The surface this nanobody covers on its target, a DUF503 domain-containing protein from Bacillota, consists of a helix rich in aspartates and a neighboring strand lined with valines and flanked by arginines. Every complex described here is a computed model, and every binding outcome is a prediction drawn from such models rather than a measurement.

Target sequence: MQIGVLEIRLHIPWAHSLKEKRMVVKSLLAKLRHVFNVSVAEVAEQDIHQLAVLGIACVTDSAVQADSILDHVLDFVDQNTEATVVGVQREIR

Starting nanobody: QLQLVESGGGLVQAGGSMRLSCAASRNSNILIMGWHRQAPGKQRELVAKIRRKNTNYADSVKGRFTISRDNTKNTVYLQMNSLKVEDTAVYYCAAVLEGERDQYWGQGTQVTVSS

Here is the predicted structure of the unmutated complex.
């Protein structure tokens, strides 16, 4: 059993309040849950309105499949939000 | 340690074209490369980014600017056409590496568009 873990840091320069950030994050999380069979959440920087940190996890039977899923998630985030990806960390367990 | 070196900036007349280059010192886990710009008195803004073959552009440059990447040379390019005076800025190359909390920045290259 392999667990793919991905952390994506986003910069949201137009967000001037936690309410505006929360709307951006909720929309992106909903899109991710709709397209992918993954667990997703905001996992850090919840009190910083111009930053969001998303955590993503998937369960697979191979490290290659886990990496492929996480790559597609990163591609989707990069293409499906106006927020800027500024940091990426991944791990396969 | 990654170094990003921009080149190709300078003075150009409005309506003209210019190509920027950004050479990375190594191709170690670079996930996304892009260009940002900062005009005098303004905040730095994203201009264009590229991941694999997928590209994104700021609305203000769509149809005029094209980003491309040559992985064999570890270089990203920004082709800027139909330049306007409002495109005048310092242009910065940026790279997002896997495993790094923050992205890497070049030192910038000045682009000046005269009327």
């Amino acid at each position: 059993m392999q667990i793919g873990v991905l952390e994506i840091r986003l910069h949201i320069p137009w967000a001037h309040s936690l309410k505006e950030k929360r709307m951006v994050v909720k929309s992106l999380l909903a899109k991710l849950r709709h397209v992918f069979n993954v667990s997703v959440a905001e996992v850090a920087e919840q009190d910083i309105h111009q930053l969001a940190v998303l955590g993503i996890a998937c369960v697979t039977d191979s490290a290659v499949q886990a990496d492929s899923i996480l790559d597609h998630v990163l591609d989707f985030v990069d293409q499906n939000t106006e927020a800027t990806v500024v940091g990426v960390q991944r791990e396969i367990r | 340690q990654l170094q990003l070196v921009e080149s190709g900036g300078g003075l150009v007349q409005a309506g003209g074209s210019m190509r920027l280059s950004c050479a990375a010192s190594r191709n170690s886990n670079i996930l996304i490369m892009g260009w940002h710009r900062q005009a005098p008195g303004k905040q730095r803004e994203l201009v264009a980014k590229i991941r694999r073959k997928n590209t994104n552009y700021a609305d203000s440059v769509k149809g005029r600017f094209t980003i491309s990447r040559d992985n064999t040379k570890n270089t990203v390019y920004l082709q800027m056409n139909s330049l306007k005076v409002e495109d005048t800025a310092v242009y910065y190359c940026a790279a997002v590496l896997e495993g790094e909390r923050d992205q890497y920045w070049g030192q910038g290259t000045q682009v000046t568009v005269s009327s």

Residues are numbered sequentially along each chain, without an antibody numbering scheme. At the start, the binder's CDR2 loop meets the helix: Lys49 forms a salt bridge with target Asp78, Arg51 with target Asp71 and Asp75, and Arg52 with target Asp71. In CDR1, Leu31 and Ile32 rest against target Val88 and Val85, respectively. CDR3 follows the strand, with Val96 covering target Val85 to Gly87, and Gly99 and Gln103 making backbone hydrogen bonds.

Each mutant is made from, and compared with, the best design so far, called the baseline. Swaps always refer to binder residues.

## Mutant 1: I32V, E98D

With I32V and E98D, the nanobody is predicted to bind far worse. In the baseline, Ile32 touches target Val85, and Glu98 forms a salt bridge with target Arg90. Both swaps shorten a side chain while keeping its character, so lost reach is a possible cause, but the mutant has no reliable modeled placement to check.

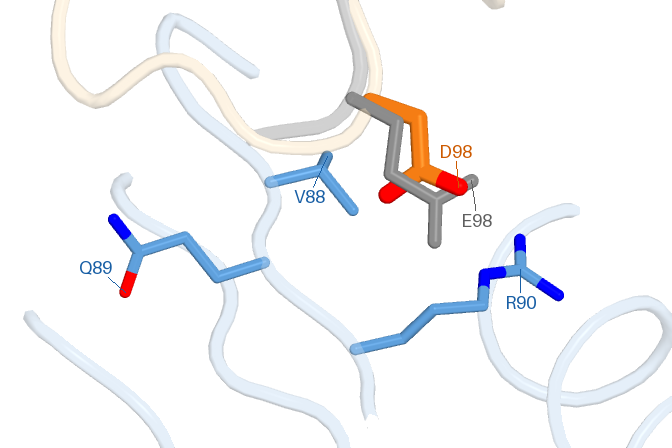
E98D beside target Val88, Gln89 and Arg90, with the old side chain in gray, the new one in orange and target residues in blue. The close-ups each come from a single predicted structure, whose polar contacts are dashed; the text counts only contacts that most of the models share.

## Mutant 2: S28G, R51G, N54S, L97E

Together, S28G, R51G, N54S and L97E are predicted to be neutral. Gly51 gives up the salt bridges to target Asp71 and Asp75, while Ser54 gains a hydrogen bond to target Asp78 and Lys49 loses one. Binder positions 28 and 97 make little or no contact either way. The new bond may offset some losses, as may removing a positive charge near target Arg90. The baseline stays.

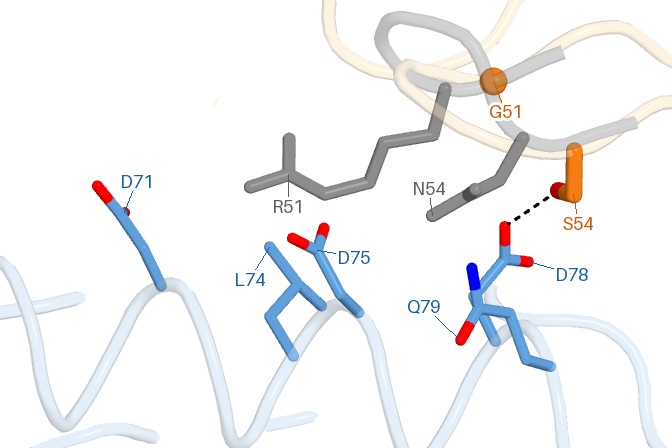
R51G and N54S with target Asp71, Leu74, Asp75, Asp78 and Gln79.

## Mutant 3: R51L, V96Y, E98Q, D102V

The swaps R51L, V96Y, E98Q and D102V are predicted to impair binding severely. They remove the charges behind the salt bridges of binder Arg51 and Glu98, and put a bulky ring where Val96 meets the target strand. The model cannot place this mutant with confidence, and no single swap can be blamed.

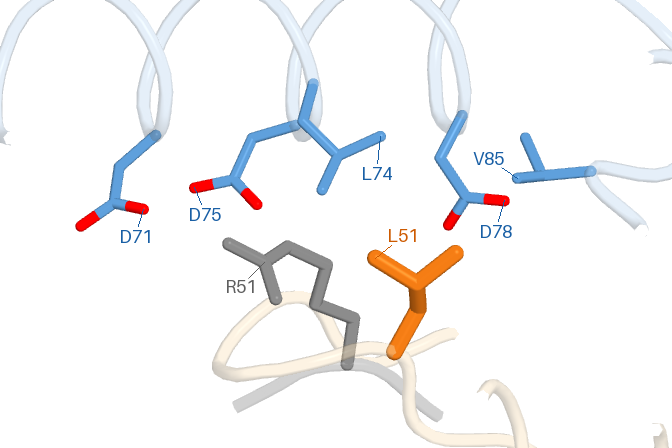
R51L with target Asp71, Leu74, Asp75, Asp78 and Val85.

## Mutant 4: R51H, V96L

Pairing R51H with V96L is predicted to be strongly deleterious. Histidine, shorter and mostly uncharged, is a poor substitute for arginine opposite target Asp71 and Asp75. Yet mutant 2 tolerates losing that arginine, so leucine crowding the target strand is also plausible. No dependable complex emerges to settle the matter.

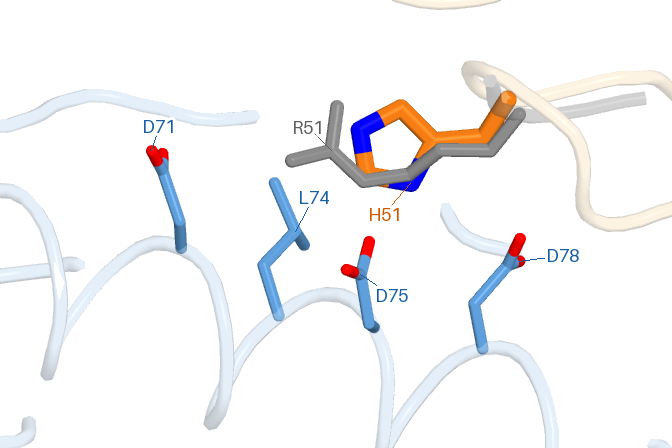
R51H with target Asp71, Leu74, Asp75 and Asp78.

## Mutant 5: Q103P

The single swap Q103P is predicted to improve binding, and it enters the baseline. Gln103, in CDR3, lies against target Val86 and shares a backbone hydrogen bond with it. Proline, which has no backbone NH, keeps the packing but loses the bond, while binder Arg101 gains a backbone hydrogen bond to target Arg9. The rigid ring may hold the loop in a shape that suits the strand.

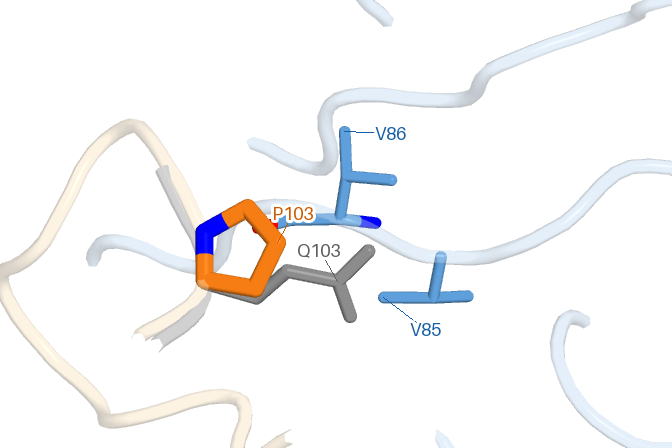
Q103P beside target Val85 and Val86.

## Mutant 6: R52K, E100R

The mutant carrying R52K and E100R is predicted to bind better and becomes the baseline. Arg52 by now pairs with both target Asp71 and Asp75; lysine keeps both salt bridges and shifts its packing from Asp71 to Asp75. Arg100 retains the backbone hydrogen bond to target Val88, and Arg51 gains contact with target Asp78. A closer fit to the acidic helix could explain the gain, though neither swap is tested alone.

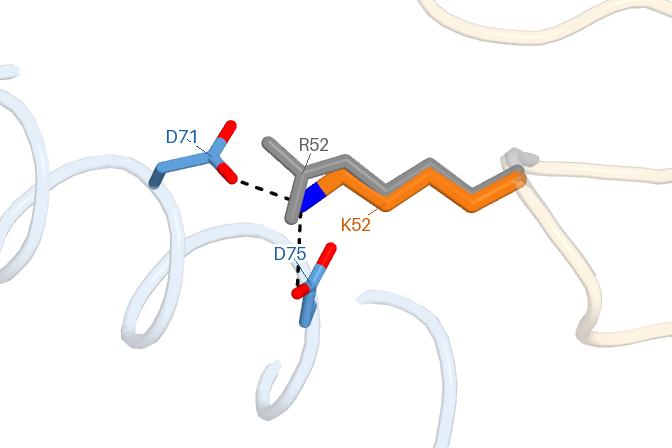
R52K with target Asp71 and Asp75.

## Mutant 7: L31V

L31V is predicted to be neutral and is not kept. This CDR1 side chain trades contact with target Val88 for target Leu74, while binder Glu98 settles against Val88. One hydrophobic contact seems about as useful as the other.

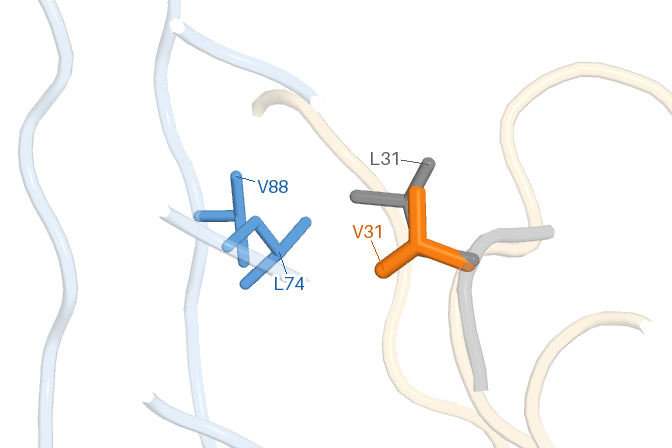
L31V with target Leu74 and Val88.

## Mutant 8: L97E, D102E

Combining L97E and D102E is predicted to be beneficial, and both are carried forward. Before and after, these CDR3 residues only graze the target strand. The visible gain is at binder Arg101, which adds a salt bridge to target Glu7 and a hydrogen bond to target Gln89. The swaps may therefore act indirectly, by adjusting the loop.

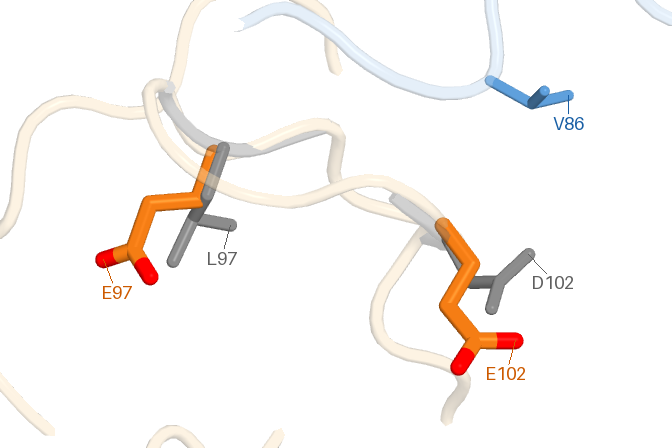
D102E and L97E with target Val86.

## Mutant 9: S28D

S28D is predicted to leave binding about the same, so the baseline stands. Neither serine nor aspartate at this CDR1 position makes lasting contact with the target, which probably leaves the added charge little to act on.

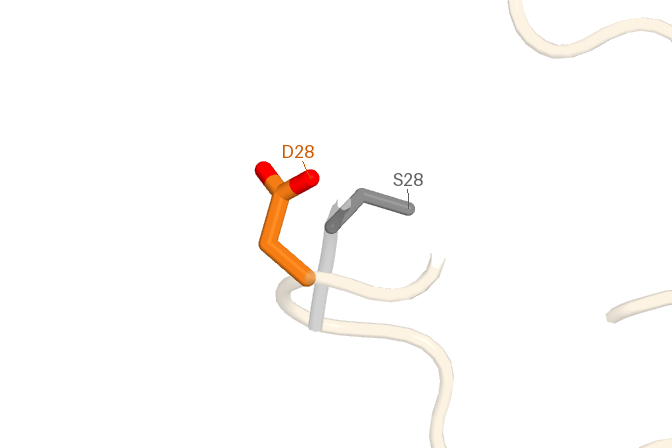
S28D, with no target residue near enough to draw.

## Mutant 10: E98L

On its own, E98L is predicted to be neutral and is not adopted. Leucine loses the salt bridge to target Arg90 but still lies against that residue, and it also reaches target Val88. Arginine has a long nonpolar stem, and hydrophobic packing here plausibly makes up for the lost charge pair.

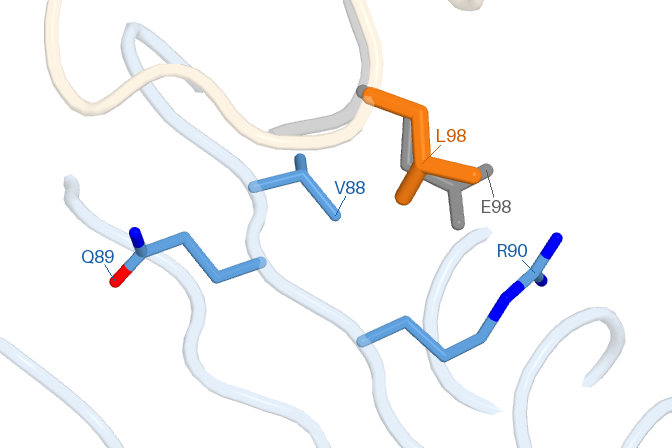
E98L with target Val88, Gln89 and Arg90.

## Mutant 11: K49Y, R51M, N56R, E98S

This set, K49Y, R51M, N56R and E98S, is predicted to impair binding greatly. Tyr49 and Met51 still touch the target helix but lose their salt bridges, and Ser98 only brushes target Arg90. Binder Arg101 also loses contacts with target Arg9. Arg56 adds a salt bridge to target Asp78 and hydrogen bonds to the nearby backbone, apparently too little to compensate.

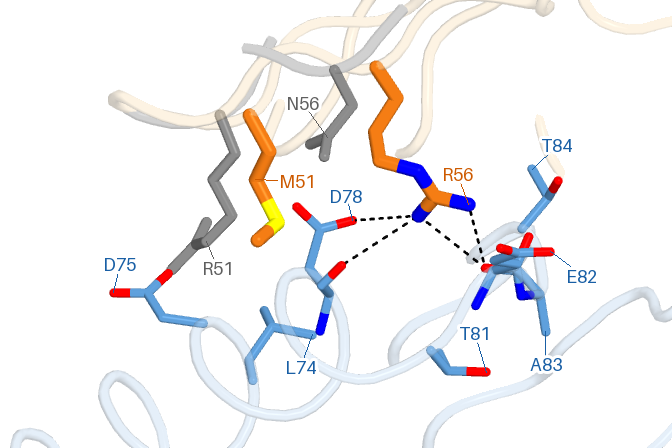
R51M and N56R with target Leu74, Asp75, Asp78 and Thr81 to Thr84.

## Mutant 12: L31V

Tried on the current baseline, L31V is predicted to make little difference to binding. Leu31 now spans target Leu74 and Val88, whereas valine reaches only Leu74. Binder Glu98 again picks up Val88, perhaps covering the gap. Leucine stays.

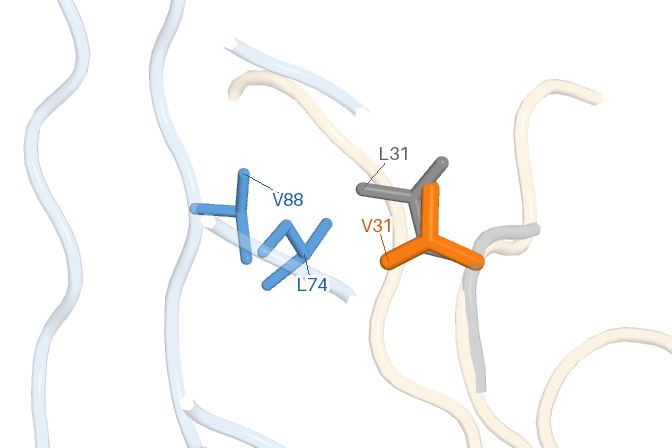
L31V beside target Leu74 and Val88.

## Mutant 13: N29G, E98L

With N29G and E98L, the design is predicted to bind about as well as the baseline, and neither is kept. Binder position 29 has no stable target contact in either form. Leu98 repeats the seemingly even trade of a salt bridge to target Arg90 for contact with target Val88.

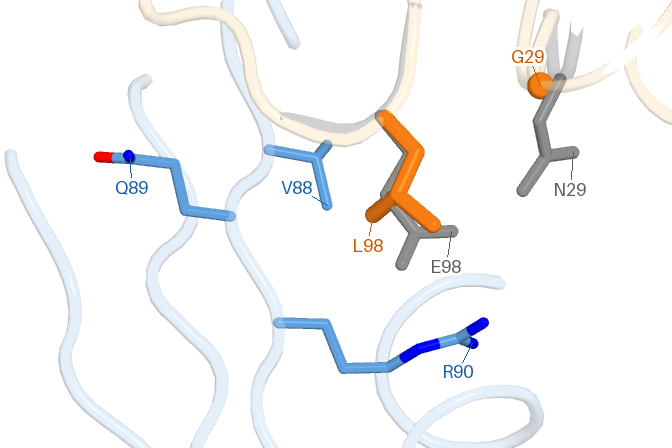
E98L and N29G with target Val88, Gln89 and Arg90.

## Mutant 14: R51I, E98D

R51I plus E98D is predicted to be highly deleterious. Ile51 keeps contact with target Leu74 but cannot pair with Asp71 or Asp75, and binder Lys52 loses its own bridge to Asp75. Asp98 bonds to the backbone of target Arg90 instead of pairing with its charge. Since Leu98 does without that salt bridge, the losses on the helix may matter more, although E98D also appears in the much poorer mutant 1.

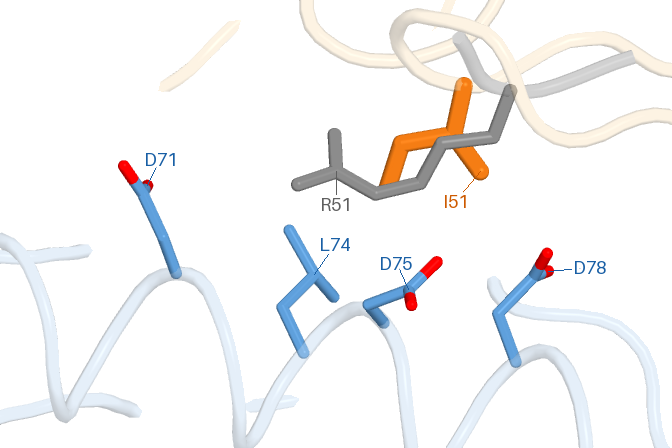
R51I with target Asp71, Leu74, Asp75 and Asp78.

## Mutant 15: S28D, K53E, N56G, E98L

The combination of S28D, K53E, N56G and E98L is predicted to improve binding and becomes the baseline. Leu98 gives up the salt bridge and lies across target Val88, Gln89 and Arg90. Binder Asp28, Glu53 and Gly56 make no persistent contact, where Asn56 had skimmed target Asp78. S28D and E98L are each neutral alone, so the gain may involve the other swaps or the combination; the contacts do not explain it.

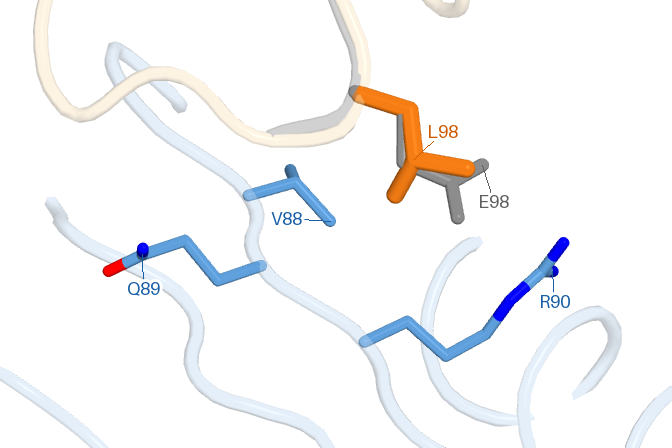
E98L beside target Val88, Gln89 and Arg90.

## Mutant 16: I32R, E97D

After I32R and E97D, the nanobody is predicted to bind much worse. Arg32 replaces packing against target Val85 with a hydrogen bond to its backbone and a salt bridge to target Asp78, while position 97 remains peripheral. Binder Arg51, Lys52 and Leu98 all lose some packing, suggesting that a long, charged residue at this hydrophobic spot disturbs the wider fit.

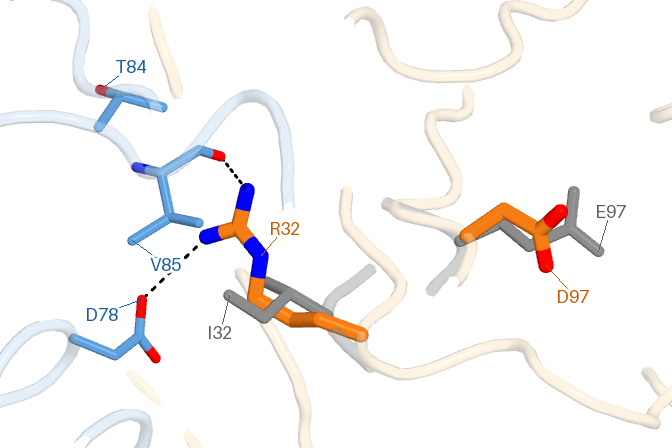
I32R and E97D with target Asp78, Thr84 and Val85.

## Mutant 17: I32R, K49N, V96L, L98M

Introducing I32R, K49N, V96L and L98M is predicted to impair binding sharply. The swaps alter the hydrophobic residues facing the target strand and remove the charge paired with target Asp78. No trustworthy placement results, so the cause is uncertain, though I32R and V96L each recur from earlier poor mutants.

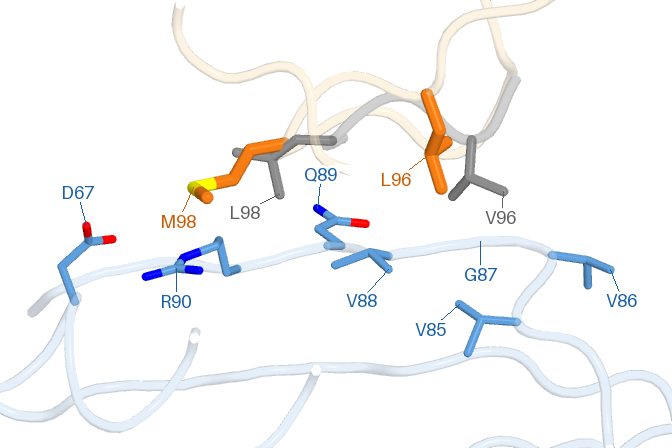
V96L and L98M with target Asp67 and Val85 to Arg90.

## Mutant 18: R51E, R100S

R51E with R100S is predicted to be severely deleterious. Glu51 would put a negative charge opposite target Asp71 and Asp75, whereas Arg100 holds target Val88 through its backbone, as serine could. Repulsion is thus the likelier cause, but the model finds no convincing arrangement to confirm it.

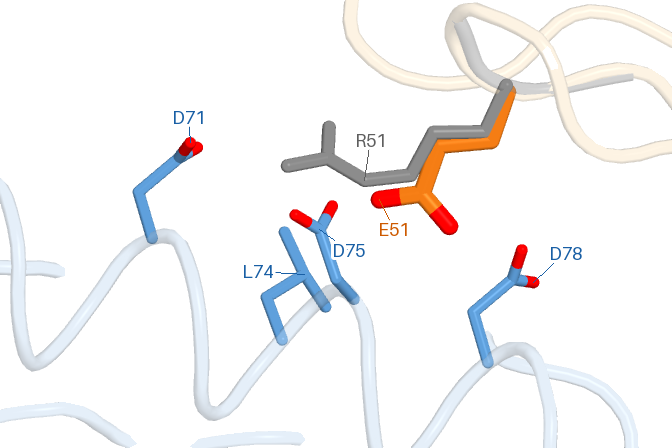
R51E, with the mutant laid onto the baseline's pose, beside target Asp71, Leu74, Asp75 and Asp78.

## The resulting design

The best design is mutant 15, which is predicted to bind far better than the start and has a confidently modeled interface. It carries S28D, R52K, K53E, N56G, L97E, E98L, E100R, D102E and Q103P.

Final nanobody: QLQLVESGGGLVQAGGSMRLSCAASRNDNILIMGWHRQAPGKQRELVAKIRKENTGYADSVKGRFTISRDNTKNTVYLQMNSLKVEDTAVYYCAAVELGRREPYWGQGTQVTVSS

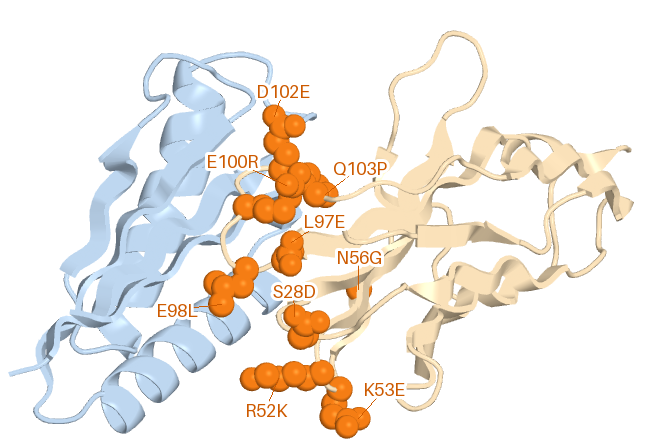
The whole final complex, with the target in pale blue, the binder in pale orange and side chains that differ from the start as orange spheres.

## What this target wants

Along the helix, the predictions favor positive side chains at binder positions 49, 51 and 52, facing target Asp71, Asp75 and Asp78. Along the strand, they favor moderately sized hydrophobic ones: leucine or valine at 31, Ile32 and Val96 against target Val85, and leucine at 98, where glutamate serves about as well. Binder Gly99 and Arg100 hold target Val88 through backbone hydrogen bonds, and proline is favored at 103, beside target Val86.

The predictions disfavor larger residues at binder position 96, arginine at 32, aspartate at 98, and most replacements of Arg51, with glycine in mutant 2 the tolerated exception. These warnings all come from combined swaps, so each is an inference. Overall, the favored binder keeps positive charge opposite the acidic helix and fits closely along the valine-rich strand without crowding it.